Changing a nanobody's interface with a putative restriction endonuclease

The target, a putative restriction endonuclease domain-containing protein from Cryptosporangium (possibly one domain of it): MTAIVGFESLSARPGPFGWTDDMLAEIPEGVRYEIEDGHLIVTPQPIPWHQDAGFIVTAALRENCPRDLIALYECEIRVLNDAGHIVQRRIPDVMVLPRALRERDAERGWIQPNEVPVAAEIVSTGSRVADRITKVGVYAEWGVGLYLRIEREPSVALYEYRLDPVTKTYLTPVEHAEVFETDDPYPIRIELAALR

The starting binder, a 118-residue nanobody: QVQLQESGGGLVQAGGSLRLSCAASGSSISTLFGGWYRQAPGKEREFVALIKTSGITYYADSVKGRFTISRDNAKNTVYLQMNSLKPEDTAVYYCAVRPDEPYSTTYWGQGTQVTVSS

The two are predicted to dock like this:
């Protein structure tokens, strides 16, 4: 795949200054991206297995979800600096959030980090160890009480990260190979056989 | 401002029990996350136990089944009941609390020494 020269120039744009909507409009249509500390990160299209896993996890999180919560696939979170410029734009694979927030859009405001009690990431083939470590730190800073990291290789596994809200750090993650089941923050069951 | 006063530390023989107390003032513990942490000489401070405002608890693997975190709202106090103590439980134990609010701060106790003799 040939890199677009102008696009790579955009991805080098400055961190703390952040991004305006006009700058985002210069990104070619169809490009998937996140913004991490003001830096644009292009993300690949997910393979079919990843898309299937995303729907399976979303469905499992919806199964016993309380009326005031909802599980959604690929919702956008934005953080602005003091100048109103975008310094974070992240799209977790799955989120659980207050149901009222499904009314959010550009006009009514974006979903904020502190509004997401549960997040799940389905790790893409070829993702780097540093990216996995960075996301753990990000979700802890955001106050995400339950973070689920799902790996396909070498075998399907789910890593359960529980936030210690006193220290804002995750407890030692728990690996699940067959079933993840919990009542916190609500009854959740994910059978990992379905993800194989 | 939340202030914490810890008590209950001391010297105990292996297999014994201690109960640590963390009395809070300045806020109701029913609105606080509460935790116990410990630091042995030459080691980093480590998580021991957590009690959420909901009452749900979490424990480090090394203490699960032996330690119990609890709270008494009437006494505004968080407890750590430590049973079947082992020499490796020897550490300074810290109580900490944080309000269940965005952008809150953590309040730490001064620490209490627990020494488990073999």
């Amino acid at each position: 795949m040939t890199a677009i020269v102008g696009f790579e120039s955009l991805s080098a744009r400055p961190g703390p200054f952040g991004w305006t909507d006009d700058m985002l409009a210069e990104i070619p249509e169809g490009v998937r991206y996140e913004i991490e500390d003001g830096h644009l990160i292009v993300t690949p299209q997910p393979i079919p297995w990843h898309q299937d896993a995303g729907f399976i996890v979303t469905a499992a999180l919806r199964e016993n979800c309380p009326r005031d919560l909802i599980a959604l696939y690929e919702c956008e979170i934005r953080v602005l600096n003091d100048a109103g410029h975008i310094v974070q734009r992240r799209i977790p694979d799955v989120m659980v959030l207050p149901r009222a927030l499904r009314e959010r859009d550009a006009e009514r405001g974006w979903i904020q980090p502190n509004e997401v009690p549960v997040a799940a990431e389905i790790v893409s083939t070829g993702s780097r160890v540093a990216d996995r470590i960075t996301k753990v730190g990000v979700y802890a800073e955001w106050g995400v009480g339950l973070y689920l990291r799902i790996e396909r290789e070498p075998s399907v596994a789910l890593y359960e990260y529980r936030l210690d809200p006193v220290t804002k750090t995750y407890l030692t993650p728990v690996e699940h190979a067959e079933v993840f089941e919990t009542d916190d923050p609500y009854p959740i069951r994910i059978e990992l056989a379905a993800l194989r | 401002q939340v202030q914490l006063q810890e008590s209950g530390g001391g010297l105990v023989q292996a297999g014994g029990s201690l109960r640590l107390s963390c009395a809070a003032s300045g806020s109701s513990i029913s609105t606080l996350f509460g935790g116990w942490y410990r630091q042995a000489p030459g080691k980093e401070r480590e998580f021991v136990a957590l009690i959420k405002t909901s009452g749900i608890t979490y424990y480090a693997d090394s203490v699960k089944g032996r330690f119990t975190i609890s709270r008494d709202n009437a006494k505004n106090t968080v407890y750590l009941q430590m049973n079947s103590l082992k020499p490796e439980d020897t550490a300074v134990y810290y109580c900490a609390v944080r309000p269940d609010e965005p952008y809150s701060t953590t309040y730490w106790g001064q620490g209490t020494q627990v020494t488990v003799s073999s």

The site centers on target Arg162 through Lys168, where strand residues flank a loop of Pro165, Val166 and Thr167. Target Leu171 and Asp184 also contribute. The binder meets this surface with its three CDR loops and with framework residues Tyr37, Phe47 and Trp108. Numbering is sequential along each chain, with no antibody scheme. Every structure and binding outcome here is computed, not measured.

Trial 1. Is binding preserved, improved, or reduced following Phe33Asn/Arg98Lys? Prediction: Greatly reduced. In the starting binder, Phe33 of CDR1 rests on target Pro165, while Arg98 of CDR3 hydrogen-bonds to the target's Val166 backbone and lies against Val166 and Lys168. The variant has no reliable pose. Lysine keeps the charge but lacks arginine's broad, flat tip, though either change could be responsible.

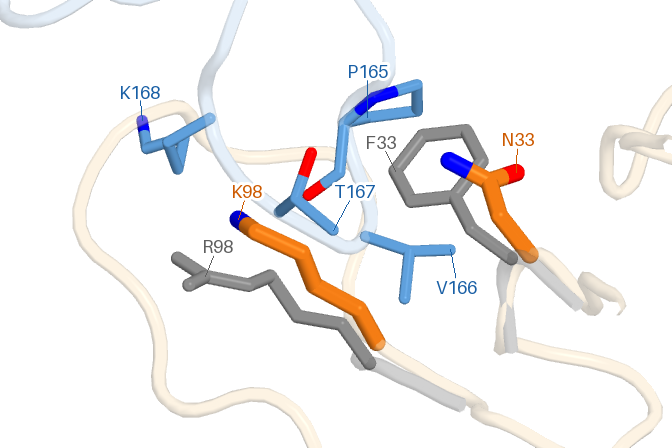
Phe33Asn/Arg98Lys overlaid on the earlier pose near target Pro165 to Lys168, with old side chains gray, new ones orange and target residues blue. These views use one predicted model apiece and draw its polar contacts as dashes; the description keeps to bonds found in a majority of the models.

Trial 2. Does Ala96Tyr/Arg98Glu rate as positive, negative, or null for affinity? Prediction: Strongly negative, most likely. Binder Ala96 only grazes target Val166, and tyrosine adds considerable bulk there. Glutamate might seem a good partner for target Lys168, but its side chain cannot donate Arg98's hydrogen bond. The pair yields no convincing complex.

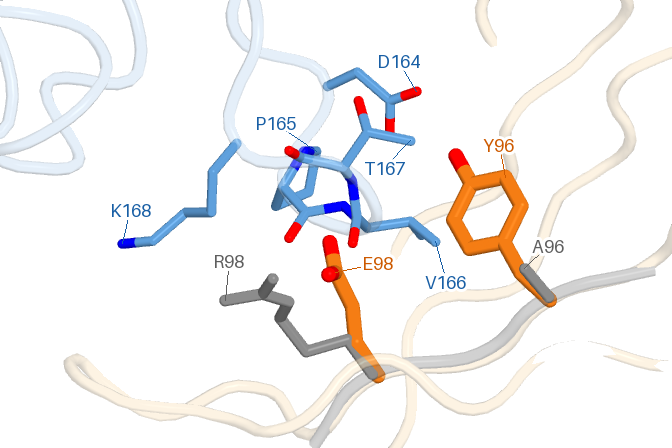
Ala96Tyr/Arg98Glu overlaid on the earlier pose beside target Asp164 to Lys168.

Trial 3. Would swapping the running best for the Tyr58His variant improve our hit? Prediction: No, a setback. Binder Tyr58, in CDR2, packs against target Arg162 and Leu171 and hydrogen-bonds to Arg162 and Asp184. Histidine keeps the packing, and binder Leu50 now reaches Leu171, but the hydrogen bonds disappear. The shorter ring probably cannot reach as tyrosine's hydroxyl does.

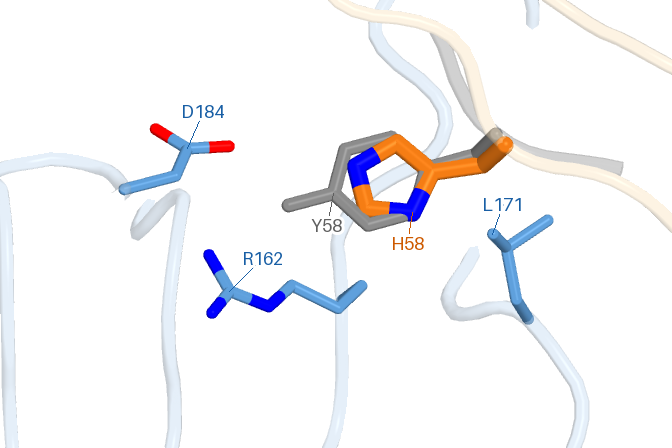
Tyr58His with target Arg162, Leu171 and Asp184.

Trial 4. What happens to binding following Tyr58Phe/Pro102Asn? Prediction: Greatly reduced. Phenylalanine removes the hydroxyl that binder position 58 offers target Arg162 and Asp184. Binder Pro102 only brushes target Asn114, but replacing a proline may loosen CDR3. With the pose now uncertain, these effects cannot be separated.

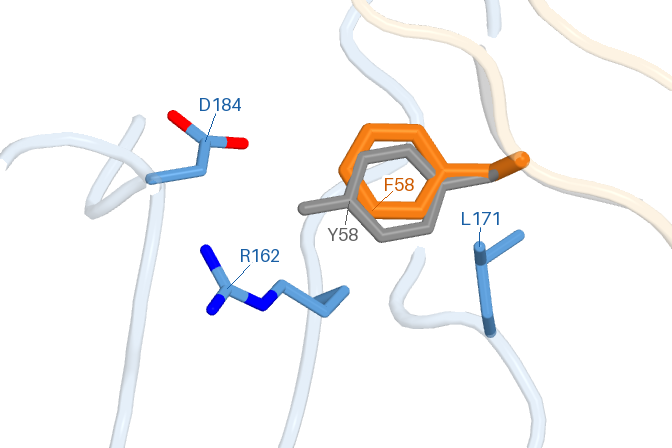
Tyr58Phe overlaid on the earlier pose near target Arg162, Leu171 and Asp184.

Trial 5. How does Gly35Gln/Arg98Ile rate for affinity? Prediction: Strongly negative, most likely. Binder Gly35 sits at the edge of contact with target Val166, where glutamine may not fit. Isoleucine gives up Arg98's reach and polar tip. No dependable pose emerges to show which matters more.

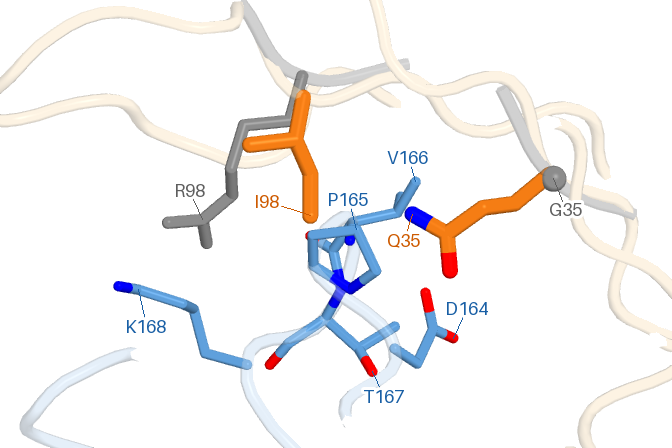
Gly35Gln/Arg98Ile overlaid on the earlier pose along target Asp164 to Lys168.

Trial 6. Would the Tyr58Thr variant improve on the running best? Prediction: No, a setback. Threonine has a hydroxyl but is much shorter than tyrosine. It loses the hydrogen bonds to target Arg162 and Asp184 and only skims Leu171. Binder Phe33 gains contact with target Val166, while binder Ile56 leaves Asp184. A hydroxyl apparently needs the ring to put it in place.

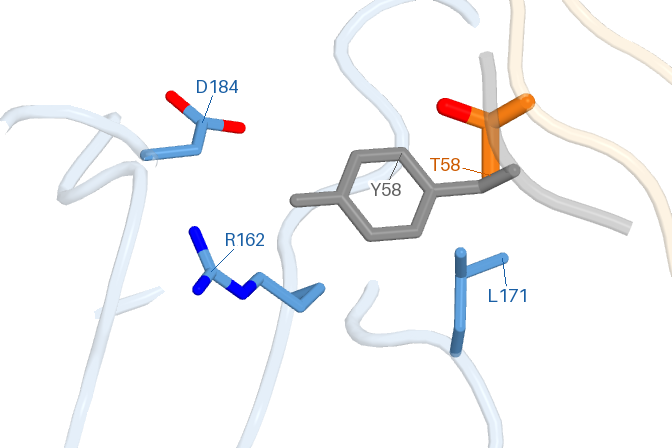
Tyr58Thr with target Arg162, Leu171 and Asp184.

Trial 7. Is binding preserved, improved, or reduced following Gly35Ala/Thr106Arg? Prediction: Greatly reduced. Binder Thr106, in CDR3, nestles against target Val166 and hydrogen-bonds to its backbone. Arginine puts a long, charged chain in that spot, while alanine adds a methyl near the same valine. Crowding is plausible, but there is no trustworthy pose to confirm it.

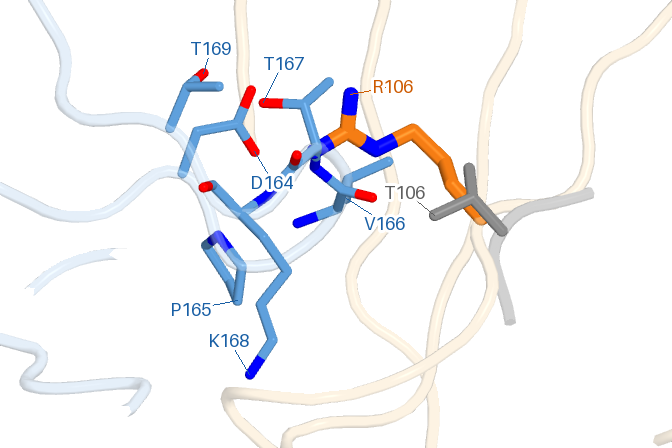
Thr106Arg overlaid on the earlier pose beside target Asp164 to Thr169.

Trial 8. Is Tyr58Glu/Pro102Leu positive, negative, or null for affinity? Prediction: Strongly negative, most likely. Glutamate could in principle pair with target Arg162, but it also brings negative charge toward Asp184 and removes the ring lying on Leu171. The binder's CDR3 loses its proline too, and the combination finds no clear placement.

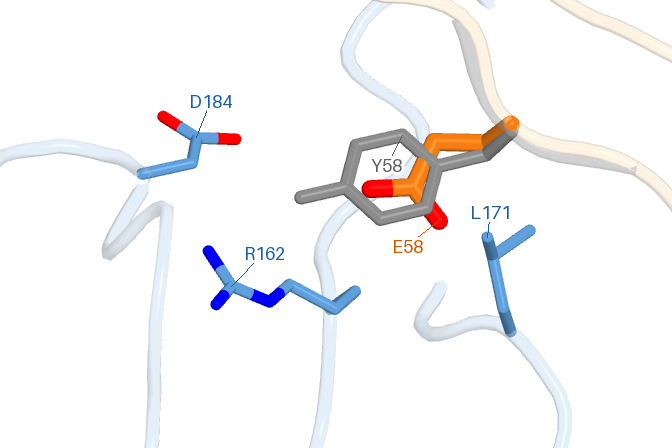
Tyr58Glu overlaid on the earlier pose near target Arg162, Leu171 and Asp184.

Trial 9. Would swapping in the Tyr103Glu variant improve our hit? Prediction: No, a large setback. Binder Tyr103, in CDR3, makes only glancing contact with target Asn114. Glutamate holds no consistent contact, and the pose shifts. So small a lost contact does not explain the drop; the tyrosine may support the loop's shape.

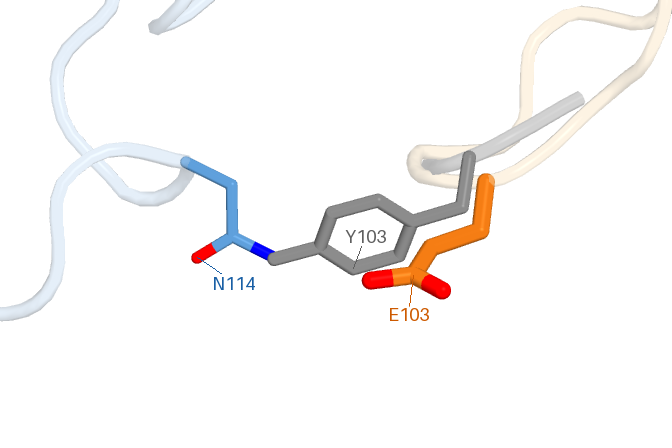
Tyr103Glu with target Asn114.

Trial 10. How does binding fare following Phe33Leu/Leu50Asp? Prediction: Greatly reduced. Binder Phe33 and Leu50 both lie against target Pro165, and Leu50, in CDR2, also meets Asp164. The variant lacks a credible pose. Placing an aspartate beside the target's own aspartate is a likely problem, although that change is not tested alone.

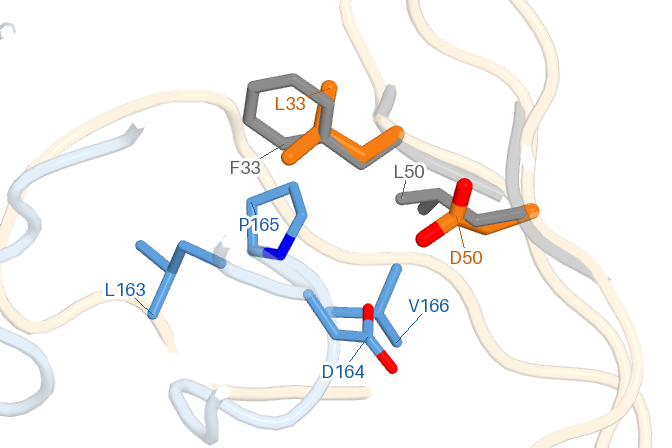
Phe33Leu/Leu50Asp overlaid on the earlier pose near target Leu163 to Val166.

Trial 11. How does Tyr58Trp/Val97Ile rate for affinity? Prediction: Strongly negative, most likely. Tryptophan enlarges the ring at binder position 58 and drops the hydroxyl facing target Arg162 and Asp184. Isoleucine enlarges binder Val97, which scarcely reaches target Val166. Together they leave the binding arrangement unresolved.

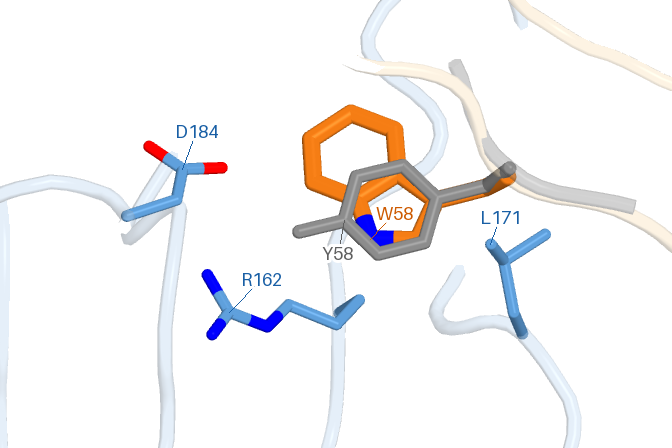
Tyr58Trp with target Arg162, Leu171 and Asp184.

Trial 12. Would swapping the running best for the Gly34Thr variant improve our hit? Prediction: Yes, an improvement. Binder position 34, in CDR1, only grazes target Val166 before and after. Elsewhere, binder Arg98 no longer holds its charge close to target Lys168, and it now hydrogen-bonds to the backbone of Pro165 as well as Val166. Threonine may help indirectly by stiffening CDR1. Gly34Thr is carried forward.

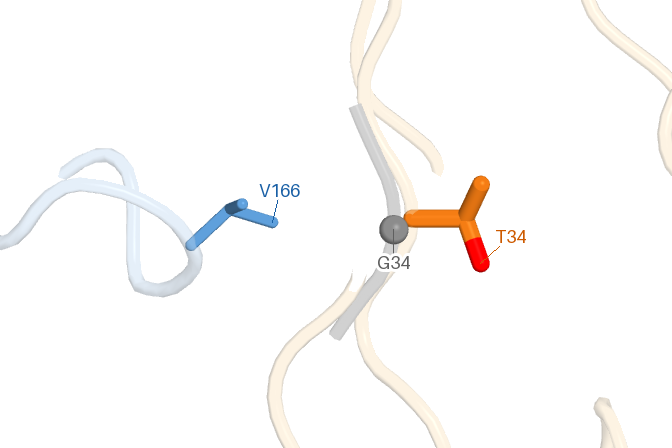
Gly34Thr with target Val166.

Trial 13. Is binding preserved, improved, or reduced following Thr34Ala/Tyr58Trp? Prediction: Reduced. Alanine keeps the faint contact with target Val166. Tryptophan covers target Arg162, Leu163 and Leu171 but makes none of tyrosine's hydrogen bonds. Binder Phe33 gains target Val166, binder Lys52 gains Pro165 and moves its charge away from Arg162, and binder Ile56 loses Asp184. The missing hydrogen bonds fit the other position 58 results, but losing Thr34 may also count.

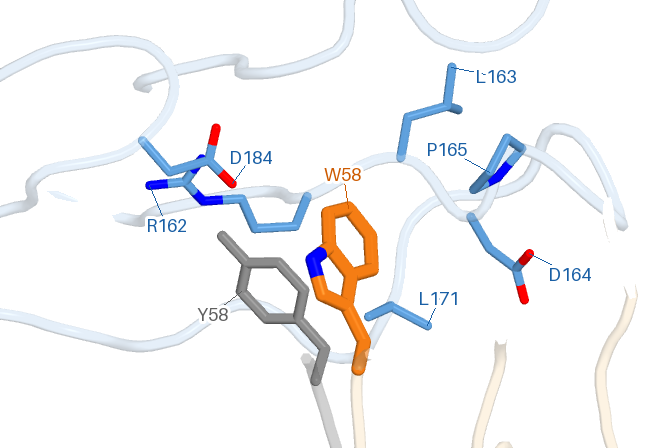
Tyr58Trp with target Arg162 to Pro165, Leu171 and Asp184.

Trial 14. Is Ala96Ile/Arg98Tyr positive, negative, or null for affinity? Prediction: Strongly negative, most likely. In the running best, Arg98 bonds to the backbone of target Pro165 and Val166 and leans on Lys168. A rigid tyrosine may be unable to follow that path, and isoleucine at binder position 96 adds bulk near Val166. No reliable pose results.

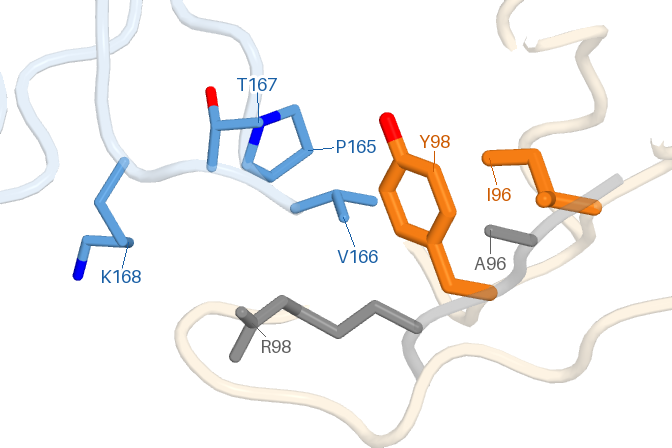
Ala96Ile/Arg98Tyr with target Pro165 to Lys168.

Trial 15. Would the Phe33Asn/Ile56Val variant improve on the running best? Prediction: Yes, an improvement. Binder Asn33 still rests on target Pro165, and Val56, in CDR2, still meets Asp184, each with a smaller side chain. Binder Lys52 no longer has its charge close to target Arg162, which may help, yet binder Arg98 loses its backbone hydrogen bonds. The contacts do not clearly explain the gain, and neither change can take sole credit.

Both are carried forward alongside Gly34Thr. Since Asn33 is tolerated here, suspicion for trial 1 falls on Arg98Lys, though the backgrounds differ.

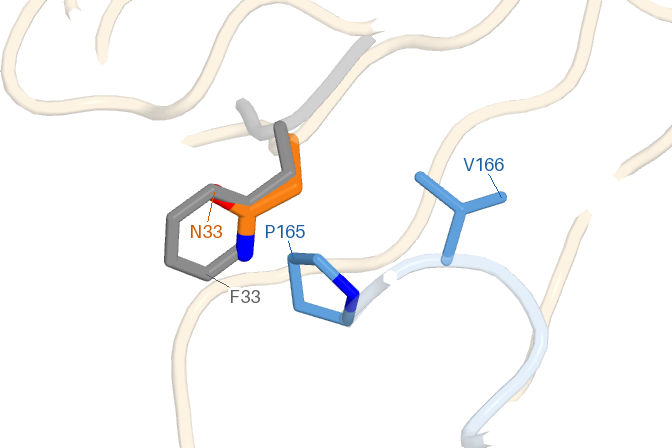
Phe33Asn with target Pro165 and Val166.

Trial 16. What happens to binding following Arg98Ile? Prediction: Greatly reduced. In the running best, Arg98 packs against target Val166 and Lys168, with the like charges close again. Isoleucine touches Pro165 and Val166 but leaves Lys168. Binder Thr106 loses its hydrogen bond to the Val166 backbone, and binder Trp108 moves from target Thr167 to Val166. This lone change suggests that arginine helps seat its neighbors, a role that outweighs any repulsion.

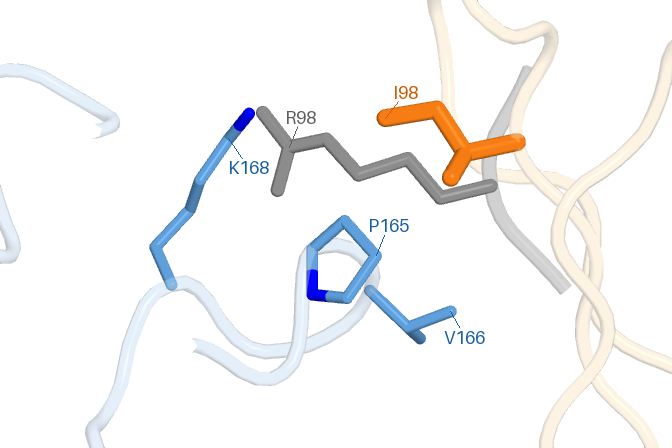
Arg98Ile with target Pro165, Val166 and Lys168.

Trial 17. How does Asn33Trp/Arg98Trp rate for affinity? Prediction: Strongly negative, most likely. Large rings replace binder Asn33, which lies on target Pro165, and Arg98, which lies on Val166 and Lys168. No convincing complex forms in the model. The loop may be crowded, and the outcome matches every other variant lacking Arg98.

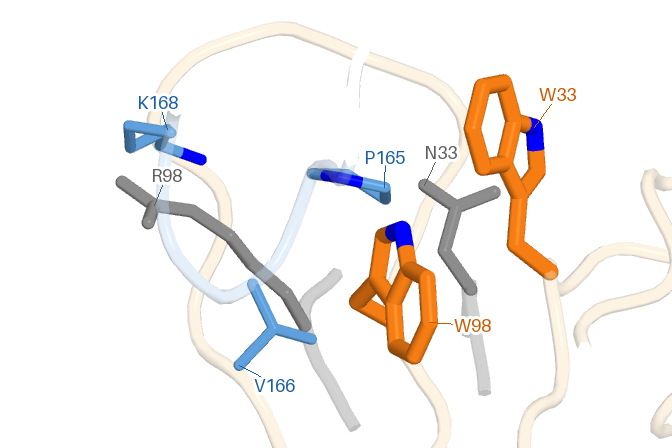
Asn33Trp/Arg98Trp overlaid on the earlier pose near target Pro165, Val166 and Lys168.

The best design overall is Phe33Asn/Gly34Thr/Ile56Val, from trial 15. It is predicted to bind better than the start, with a confidently modelled interface.

Its sequence: QVQLQESGGGLVQAGGSLRLSCAASGSSISTLNTGWYRQAPGKEREFVALIKTSGVTYYADSVKGRFTISRDNAKNTVYLQMNSLKPEDTAVYYCAVRPDEPYSTTYWGQGTQVTVSS

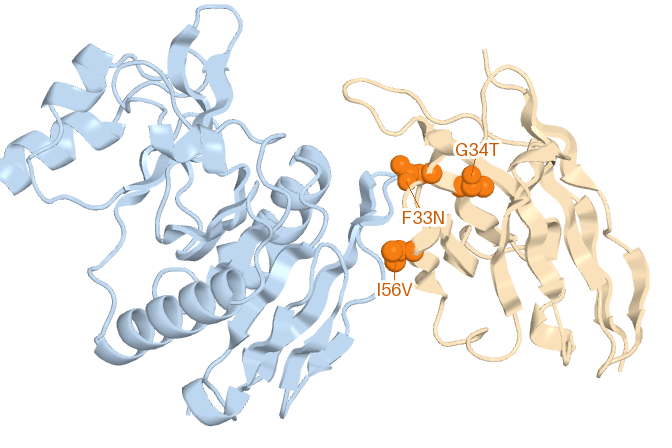
The whole final complex, with the target pale blue, the binder pale orange and side chains that differ from the start as orange spheres.

For this target, the predictions favor a binder that holds two neighboring patches. At target Arg162, Leu171 and Asp184, they favor tyrosine at binder position 58, whose ring packs while its hydroxyl reaches the charged residues. Binder Lys52 adds a salt bridge to Asp184, Val56 sits against that aspartate, and Phe47 covers Leu171.

Around target Asp164 to Lys168, they favor arginine at binder position 98, even beside a lysine. Binder Thr106 hydrogen-bonds to the Val166 backbone, Tyr37 hydrogen-bonds to Asp164, Leu50 lies on Pro165 and Trp108 lies on Thr167. Tyr37, Phe47, Lys52 and Trp108 are never varied, so their importance is inferred from contacts alone.

The predicted gains come from threonine at binder position 34 and from the smaller Asn33 and Val56 taken together. The predictions argue against replacing Tyr58, Arg98 or the peripheral Tyr103. On weaker evidence from paired changes, they also discourage an acid at binder position 50, replacing Pro102, and added bulk near target Val166 at binder positions 35, 96, 97 and 106.